# Side-chain replacements at a nanobody interface with a CBS domain-containing protein

A binder at this site had to cover a largely helical surface on which nonpolar side chains lay close to aspartates and arginines, so that burying one kind of group risked stripping water from the other. The target was a CBS domain-containing protein from Actinomycetota, and the binder was a nanobody. All structures and binding effects were computed, not measured, and may be mistaken.

Target sequence: MLFELMEPEEADPVRQLMKYQKGTAGSVMTSEPVILTPDTTVAEALARIREPQLPPAVAAQVFVTRAPMATPTGRYLGIVHFQRLLREPPAEILGGVLDSGIDPLRPETPMVEVTRQMATYDLVALPVVDGANRLVGAVTVDDVLDHSLPPDWRDRDAPPGGASG

Starting nanobody: QVQLQESGGGLVQPGGSLRLSCAASGSISILNVMGWYRQTPGNQRELVATITILGKTKYADSLKGRFTISRENAENTVYLQMNSLKPEDTAIYYCKYEELLVDLSTESYWGQGTQVTVSS

This is the structural model for those sequences.
């Protein structure tokens, strides 16, 4: 009821997550990835991802978009991985080094396809882009693991008879 | 299929340190969790620590502060640094690899185990 009184706005990440069907990229994505402009320097990007409170999965890359710089963003331009930032000159701008060749997920992409793309292309994170070419979030391997399995799945012991075959 | 090769166990005096390693080979998925479990005679295997490919860790509450799990993804190898070892840490330590399959089920693989003995 409360969410029905709120207009579906692009700047309301709680409403966006609530409107996506379970079992899709939209339902598991984070709406707070690191988002920077193409005019941001490599030095500035490195400073941003060094923030100690960022989870490692969020800090492994930056996404490059036009304004606005909060999901949903302006036009999605590409991704810059942490390893690339380490190799580029500090004064270089992200617009000159971004990778635009990774096919983004759509919010409706089912989790089996998200899992397949991550496993097939060895990608630890994928952007989620809507039909207006706006970044609406990102899915990491940790998001997939956390949402696809019960909360205590790491605590489970295998039965002894289920060991090696 | 995934195969696990454990090493680094042995005999150590109380207060000492050991570093276990486990190398995974075969068809390795990026959607995996690796970790260490231990077992004493007459008891069930218990969690020691796990780590994802992005470095998200979990530790058994009783072991935090003494044991550290780490991971080298280029070699698909996990390490368990065990410090301030006590006789009660004596156990067989097993490496586990678990992956999320594309149908969202899981598959688990276990190492053969490596003995750690802390003698008084």
């Amino acid at each position: 009821m409360l969410f029905e009184l709120m207009e579906p706005e692009e700047a309301d990440p709680v409403r966006q997550l609530m409107k996506y069907q379970k079992g899709t990229a939209g339902s598991v994505m984070t709406s707070e990835p690191v988002i920077l402009t193409p005019d941001t320097t490599v030095a500035e990007a490195l400073a941003r991802i060094r923030e100690p409170q960022l989870p490692p999965a969020v800090a492994a890359q930056v996404f490059v978009t036009r304004a606005p710089m909060a999901t949903p963003t302006g036009r999605y331009l590409g991704i810059v991985h942490f390893q690339r930032l380490l190799r580029e000159p500090p004064a270089e701008i992200l617009g000159g080094v971004l990778d635009s060749g990774i096919d983004p997920l759509r919010p409706e992409t089912p989790m089996v396809e998200v899992t397949r793309q991550m496993a097939t292309y060895d990608l630890v994170a994928l952007p989620v882009v809507d039909g207006a070419n706006r970044l609406v979030g990102a899915v990491t391997v940790d998001d997939v693991l956390d949402h696809s399995l019960p909360p205590d799945w790491r605590d489970r012991d295998a039965p002894p008879g289920g060991a090696s075959g | 299929q995934v195969q696990l090769q454990e090493s680094g166990g042995g005999l150590v005096q109380p207060g000492g340190s050991l570093r276990l390693s486990c190398a995974a080979s075969g068809s390795i998925s990026i959607l995996n969790v690796m970790g260490w479990y231990r077992q004493t005679p007459g008891n069930q295997r218990e969690l020691v620590a796990t780590i994802t490919i992005l470095g998200k860790t979990k530790y058994a509450d009783s072991l935090k502060g003494r044991f550290t799990i780490s991971r080298e993804n280029a070699e698909n190898t996990v390490y368990l640094q065990m410090n301030s070892l006590k006789p009660e840490d004596t156990a067989i330590y097993y490496c586990k690899y678990e992956e999320l399959l594309v149908d969202l089920s899981t598959e688990s693989y276990w190492g053969q185990g490596t003995q750690v003995t802390v003698s008084s």

Residues were numbered sequentially along each chain, not by an antibody scheme. Each candidate was built on and compared with the best design so far, called the template.

## The three binding loops

The first candidate changed Asn32 to Gln and Val33 to Ile in CDR1, and Thr57 to Trp in CDR2, and was expected to be a stronger binder. The nanobody shifted on the target. Ile33 lay against target Leu149, whereas the valine had met Leu145 and Trp153, and Trp57 reached target Pro159 from a position that had lacked a steady partner. Gln32 remained marginal, and binder Lys58 lost its salt bridge to target Asp155. New nonpolar contact may have outweighed that loss, although no single replacement could be credited. This candidate became the template.

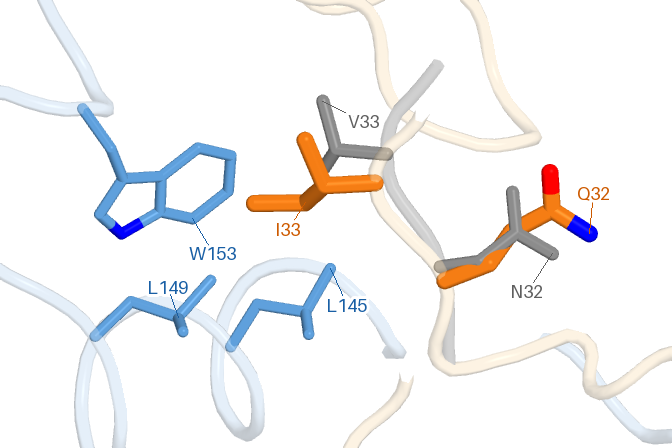
Val33 to Ile and Asn32 to Gln near target Leu145, Leu149 and Trp153, with old side chains gray, new ones orange and target residues blue. Each close-up shows one of several predicted models, with close polar atoms joined by dashes; the description keeps to bonds found in a majority of the models.

Replacing Leu31 with Tyr, Lys58 with Gly and Leu104 with Tyr gave a candidate expected to be a far weaker binder. No reliable bound arrangement emerged. In the template, Leu31 had rested among target Thr115, Met118, Val141 and Val144, Leu104 had covered Met111, Val112 and Thr115, and Lys58 had contacted Trp153 and the Asp152 backbone. The tyrosines may have been too bulky, but the glycine also removed contacts, leaving the cause open.

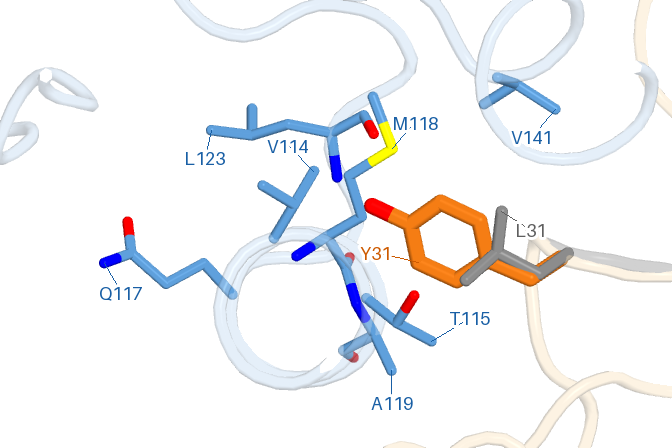
Leu31 to Tyr, laid onto the template's pose, near target Thr115, Met118 and Val141.

## The edge around target Asp122

With Ile30 changed to Asp in CDR1, the nanobody was expected to bind far more weakly. The isoleucine had lain against target Asp122, Leu123 and Val141. The aspartate gave up that packing and placed a negative charge beside Asp122, so repulsion and lost nonpolar contact probably both contributed.

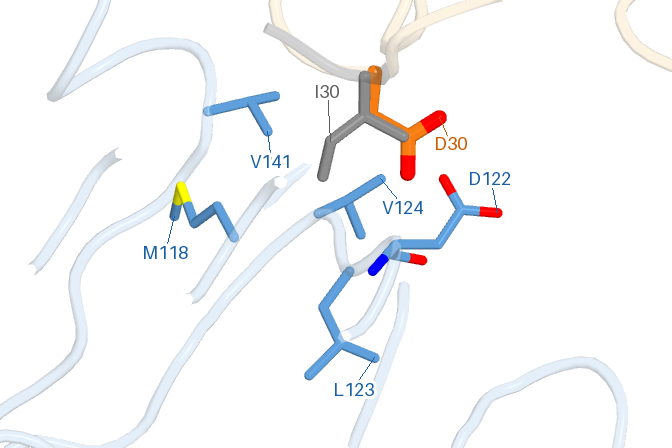
Ile30 to Asp near target Asp122, Leu123 and Val141.

Changing Ile30 to Val together with Lys56 to Arg in CDR2 produced a candidate expected to be a stronger binder. Val30 retained target Asp122 and Val141 and exchanged Leu123 for Val124. Arg56 stayed against target Asp142 without the lysine's closeness to the like charges of Arg154 and Arg156, while binder Leu54 gained contact with Val141 and Asp142. A closer fit or reduced repulsion could have been responsible. Both replacements entered the template.

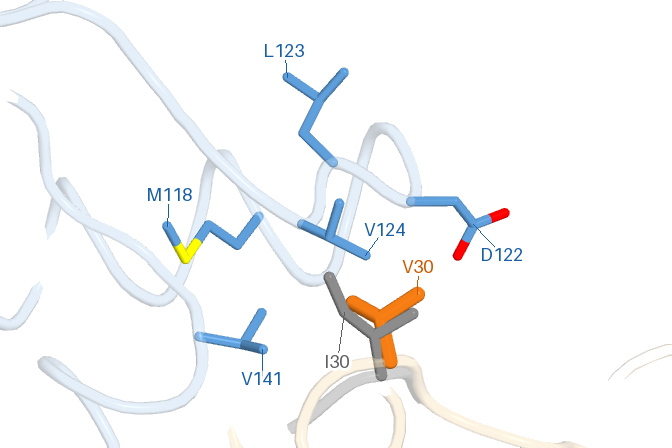
Ile30 to Val near target Asp122, Leu123, Val124 and Val141.

## CDR3 and the target's C-terminal stretch

A stronger binder was expected when Glu98 was changed to Ile. The glutamate had formed a salt bridge with target Arg156, whereas the isoleucine settled against Trp153. Binder Thr50 also reached that ring, and binder Arg56 paired with target Asp142. Covering an aromatic surface was apparently worth more than the original ion pair, whose partners could be satisfied by water. Ile98 was carried forward.

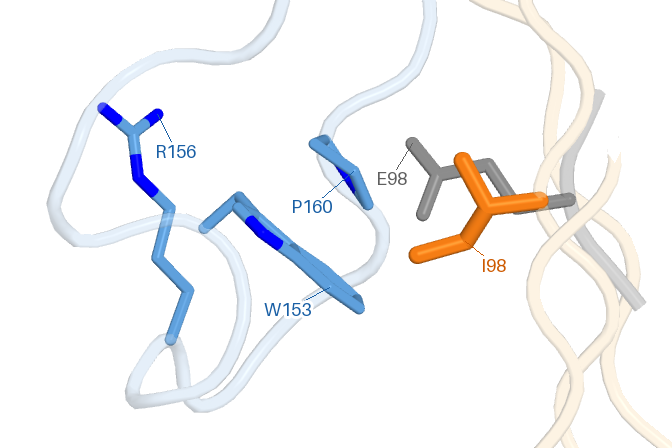
Glu98 to Ile near target Trp153 and Arg156.

Thr106 to Ser left the expected binding essentially unchanged. The threonine had only grazed target Leu149 and Pro160, and the serine still brushed Leu149, so the missing methyl group probably contributed little. The template was kept.

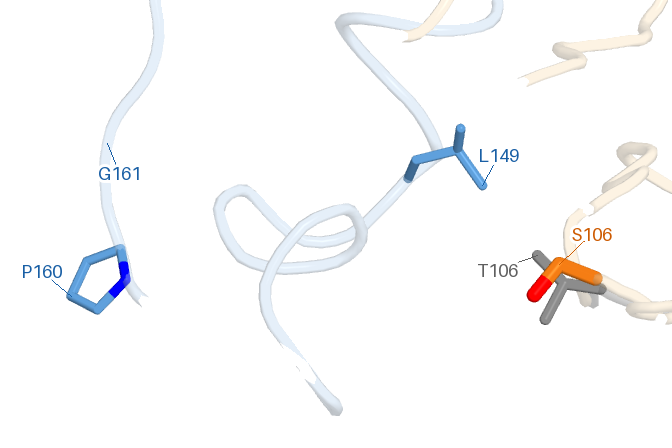
Thr106 to Ser near target Leu149 and Pro160.

The candidate with Ser108 changed to Thr was expected to bind about as well as the template and was not adopted. A faint contact with target Pro159 disappeared, consistent with a position at the fringe of the interface.

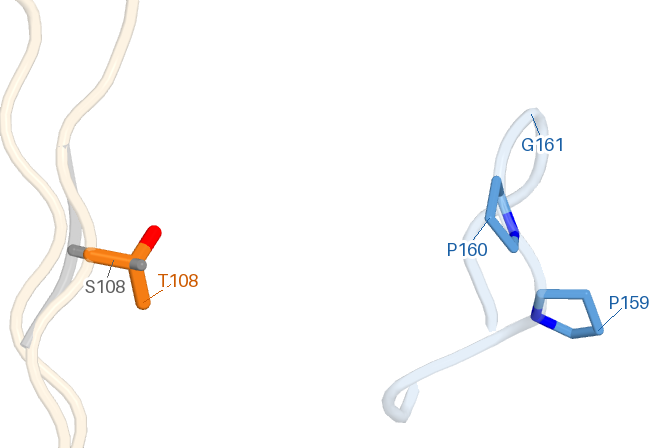
Ser108 to Thr near target Pro159 and Pro160.

## From target Asp122 to the central helix

Replacing Val30 with Arg gave a candidate expected to be a weaker binder. The arginine formed both a salt bridge and a backbone hydrogen bond with target Asp122 and lay along Leu123 and Val124. However, the valine's contact with Val141 was gone, and binder Leu31 lost target Ala119. The new bonds may not have repaid the cost of confining and partly burying a long, charged side chain.

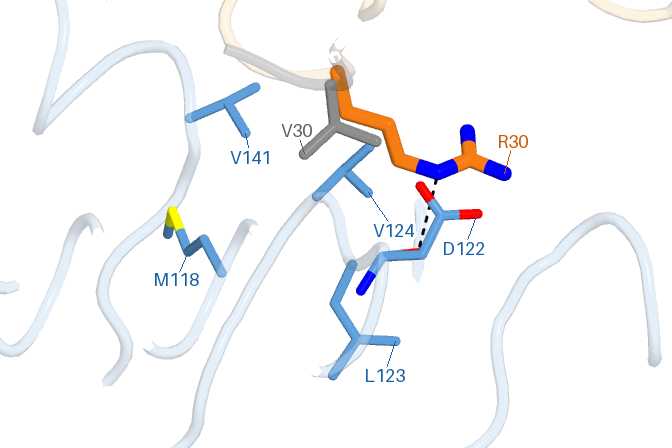
Val30 to Arg near target Asp122, Leu123, Val124 and Val141.

Leu100 to Phe in CDR3 was expected to make a much weaker binder. The leucine had spanned target Thr115, Leu145 and Ser148. The phenylalanine kept Leu145 and Ser148 but met Leu149 in place of Thr115, and binder Val30 came away from target Val141. The rigid ring perhaps fitted poorly between the helices, although these modest changes did not fully explain so large an effect.

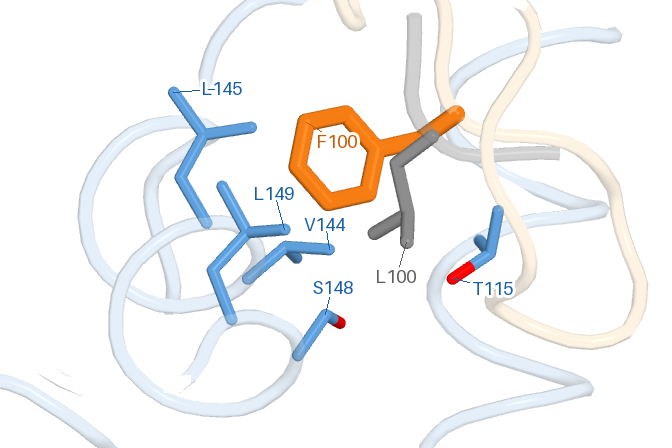
Leu100 to Phe near target Thr115, Leu145, Ser148 and Leu149.

## Around target Arg154 and Arg156

Changing Ser105 to Lys and Ser108 to Asp made no appreciable difference to the expected binding. The serines had made only glancing contacts, with target Ser164 and Pro159 respectively. Lys105 found no steady partner, while Asp108 formed a salt bridge with target Arg156. That pairing brought no evident benefit, possibly because it was exposed to water, and the template stood.

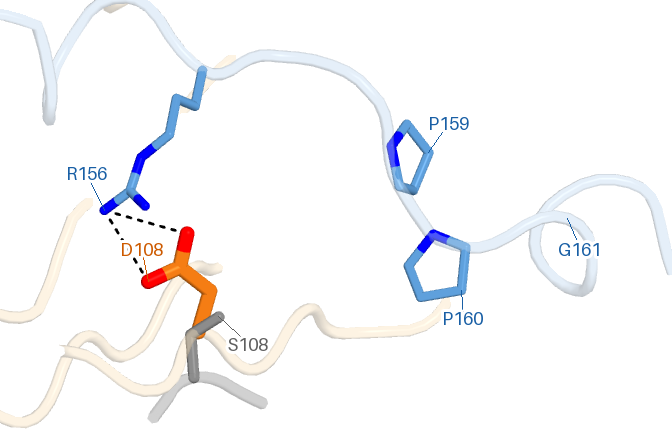
Ser108 to Asp near target Arg156 and Pro159.

A far weaker binder was expected from Ile33 to Pro, Thr50 to Val and Ser108 to Gly combined. The complex could not be modelled with confidence. In this template, Ile33 had covered target Leu145 and Trp153, and Thr50 had lain against Trp153 and Arg154, hydrogen bonding to the latter. Proline could have distorted the backbone, and valine lacked the hydroxyl for that bond. These seemed likelier causes than the change at peripheral Ser108, but none was isolated.

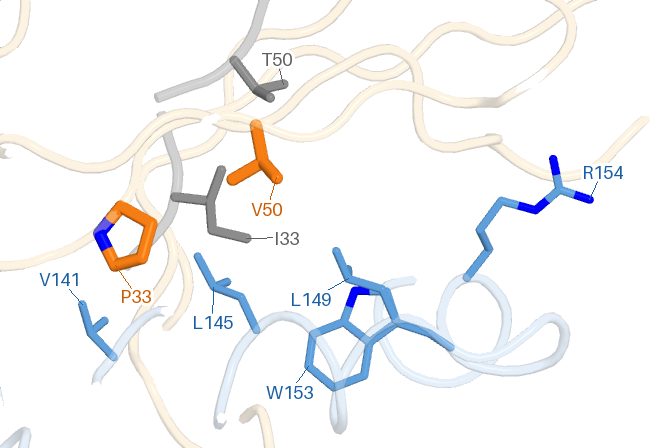
Thr50 to Val and Ile33 to Pro near target Leu145, Trp153 and Arg154.

## CDR2 and the flanking loops

The candidate carrying Thr50 to Ile and Leu54 to Ser was expected to be a weaker binder. Ile50 lost target Arg154 and scarcely reached Trp153. Ser54 hydrogen bonded to target Asp142 but vacated the patch of Ala57, Val124 and Val141 that the leucine had covered. The nanobody shifted, and framework Tyr37 lost its hydrogen bond to the target's Arg154 backbone. The new polar contact apparently could not offset these losses.

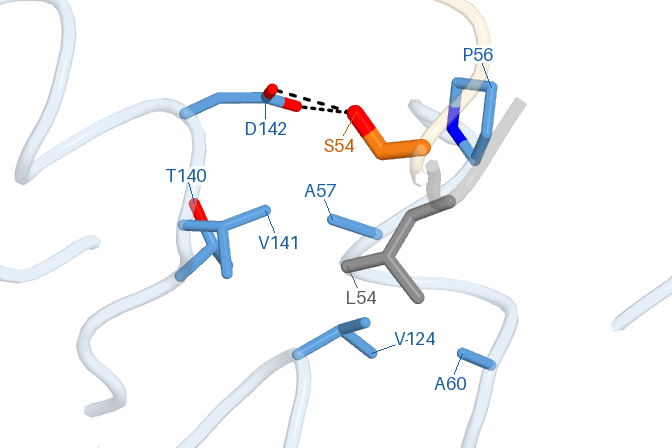
Leu54 to Ser near target Ala57, Val124, Val141 and Asp142.

After Glu107 was changed to Val in CDR3, the nanobody was expected to bind much as before. Neither side chain held a steady contact with the target, and the replacement was not retained.

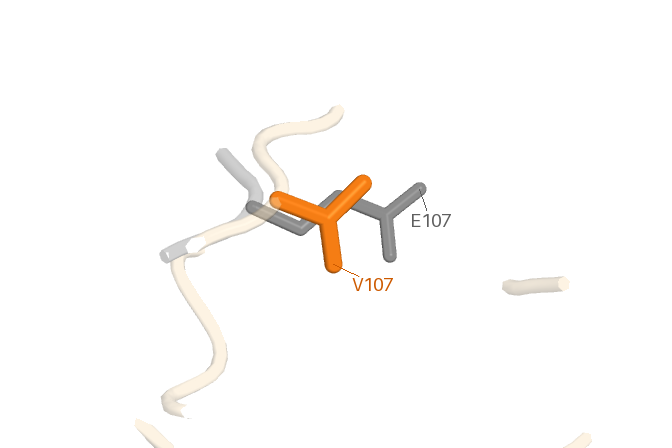
Glu107 to Val, with no target residue close enough to be drawn.

Val30 to Tyr, Lys58 to Glu and Ser105 to Asn together gave a candidate expected to be neither stronger nor weaker. Tyr30 kept target Asp122 and Val124 but not Val141, and Asn105 had no steady partner. Glu58 turned a like-charge encounter with target Arg154 into a salt bridge, yet binder Thr50 lost its hold on that arginine. Gains and losses may have cancelled, and the template remained.

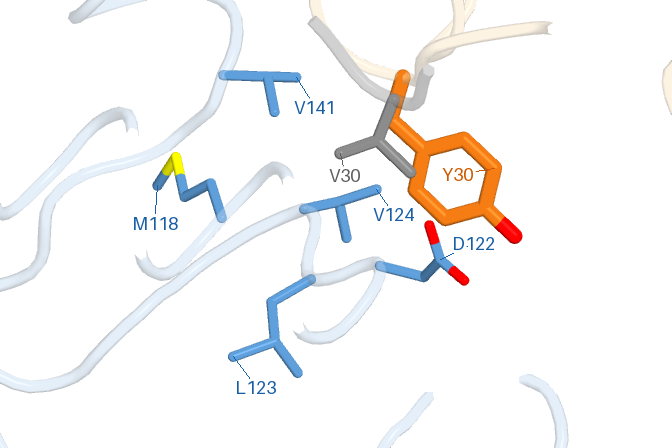
Val30 to Tyr near target Asp122, Val124 and Val141.

Combining Thr50 to Ser with Leu54 to Ile was expected to yield a weaker binder. Ser50 preserved the hydrogen bond to target Arg154 but no longer nestled against it or Trp153. Ile54 reached the same partners as the leucine. The contacts thus pointed toward threonine's lost methyl group, though the different branching at position 54 could also have mattered.

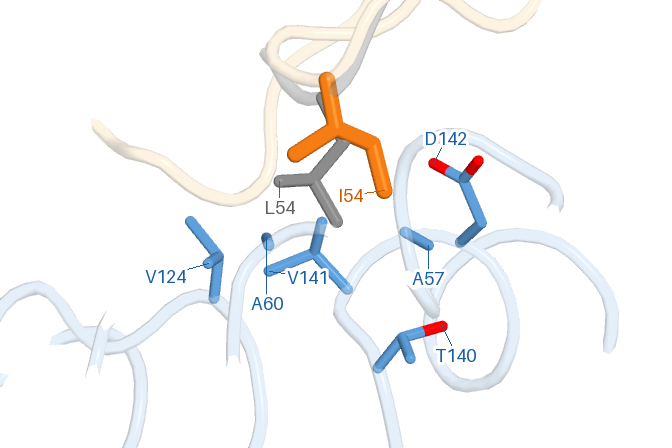
Leu54 to Ile near target Ala57, Val124, Val141 and Asp142.

With Leu31 changed to Ala, Val102 to Ile and Thr106 to Val, the candidate was expected to be a weaker binder. Leu31 had filled the space among target Thr115, Met118, Ala119, Val141 and Val144, whereas the alanine only skimmed Val141 and Leu145. Ile102 kept the contact with target Arg116, and Val106 sat more firmly on Leu149. The emptied space at position 31 was the most plausible cause, though it was not tested alone.

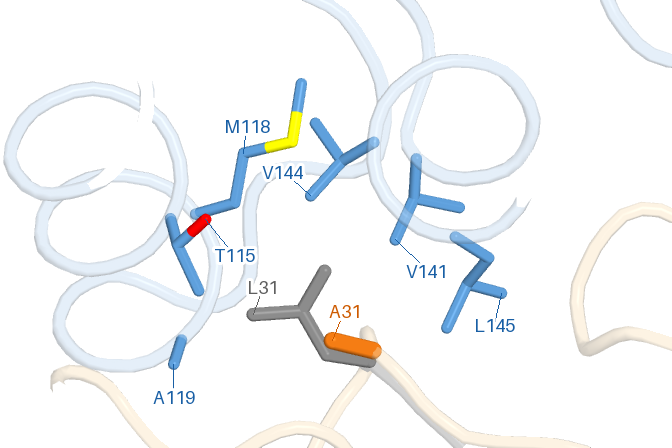
Leu31 to Ala near target Thr115, Met118, Ala119, Val141 and Val144.

## The interface as a whole

The best design was the template formed when Glu98 became Ile, and it carried Val30, Gln32, Ile33, Arg56, Trp57 and Ile98. Its interface was modelled with confidence, and it was expected to be a far stronger binder than the starting nanobody.

Final nanobody: QVQLQESGGGLVQPGGSLRLSCAASGSISVLQIMGWYRQTPGNQRELVATITILGRWKYADSLKGRFTISRENAENTVYLQMNSLKPEDTAIYYCKYIELLVDLSTESYWGQGTQVTVSS

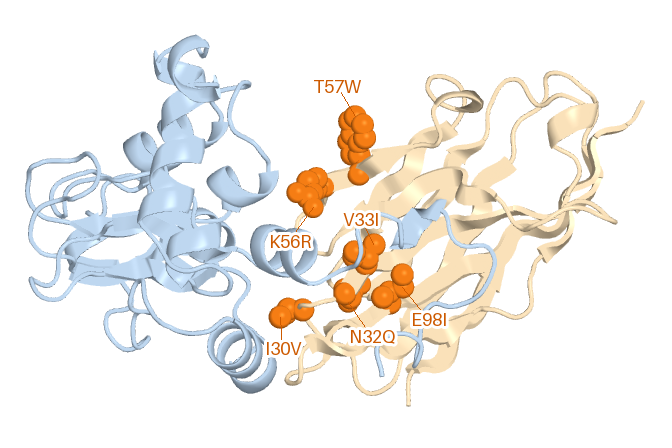
The final complex, with the target pale blue, the binder pale orange and side chains that differ from the start as orange spheres.

The predictions favored aliphatic side chains fitted to the target's nonpolar surface: leucines at binder positions 31, 54, 100 and 104, compact, uncharged valine at 30, and isoleucines at 33 and 98 against target Trp153. Polar contacts complemented this core, with binder Thr50 and Tyr37 holding target Arg154, and binder Thr52 and Arg56 engaging target Asp142. Support was most direct at positions 30, 98 and 100, where replacements were made singly.

The predictions argued against either charge at position 30, phenylalanine at 100 and, less certainly, shrinking the leucines at 31 and 54 or replacing Thr50. Positions 105 to 108 offered little, and a new salt bridge was not in itself a reason to expect a stronger binder.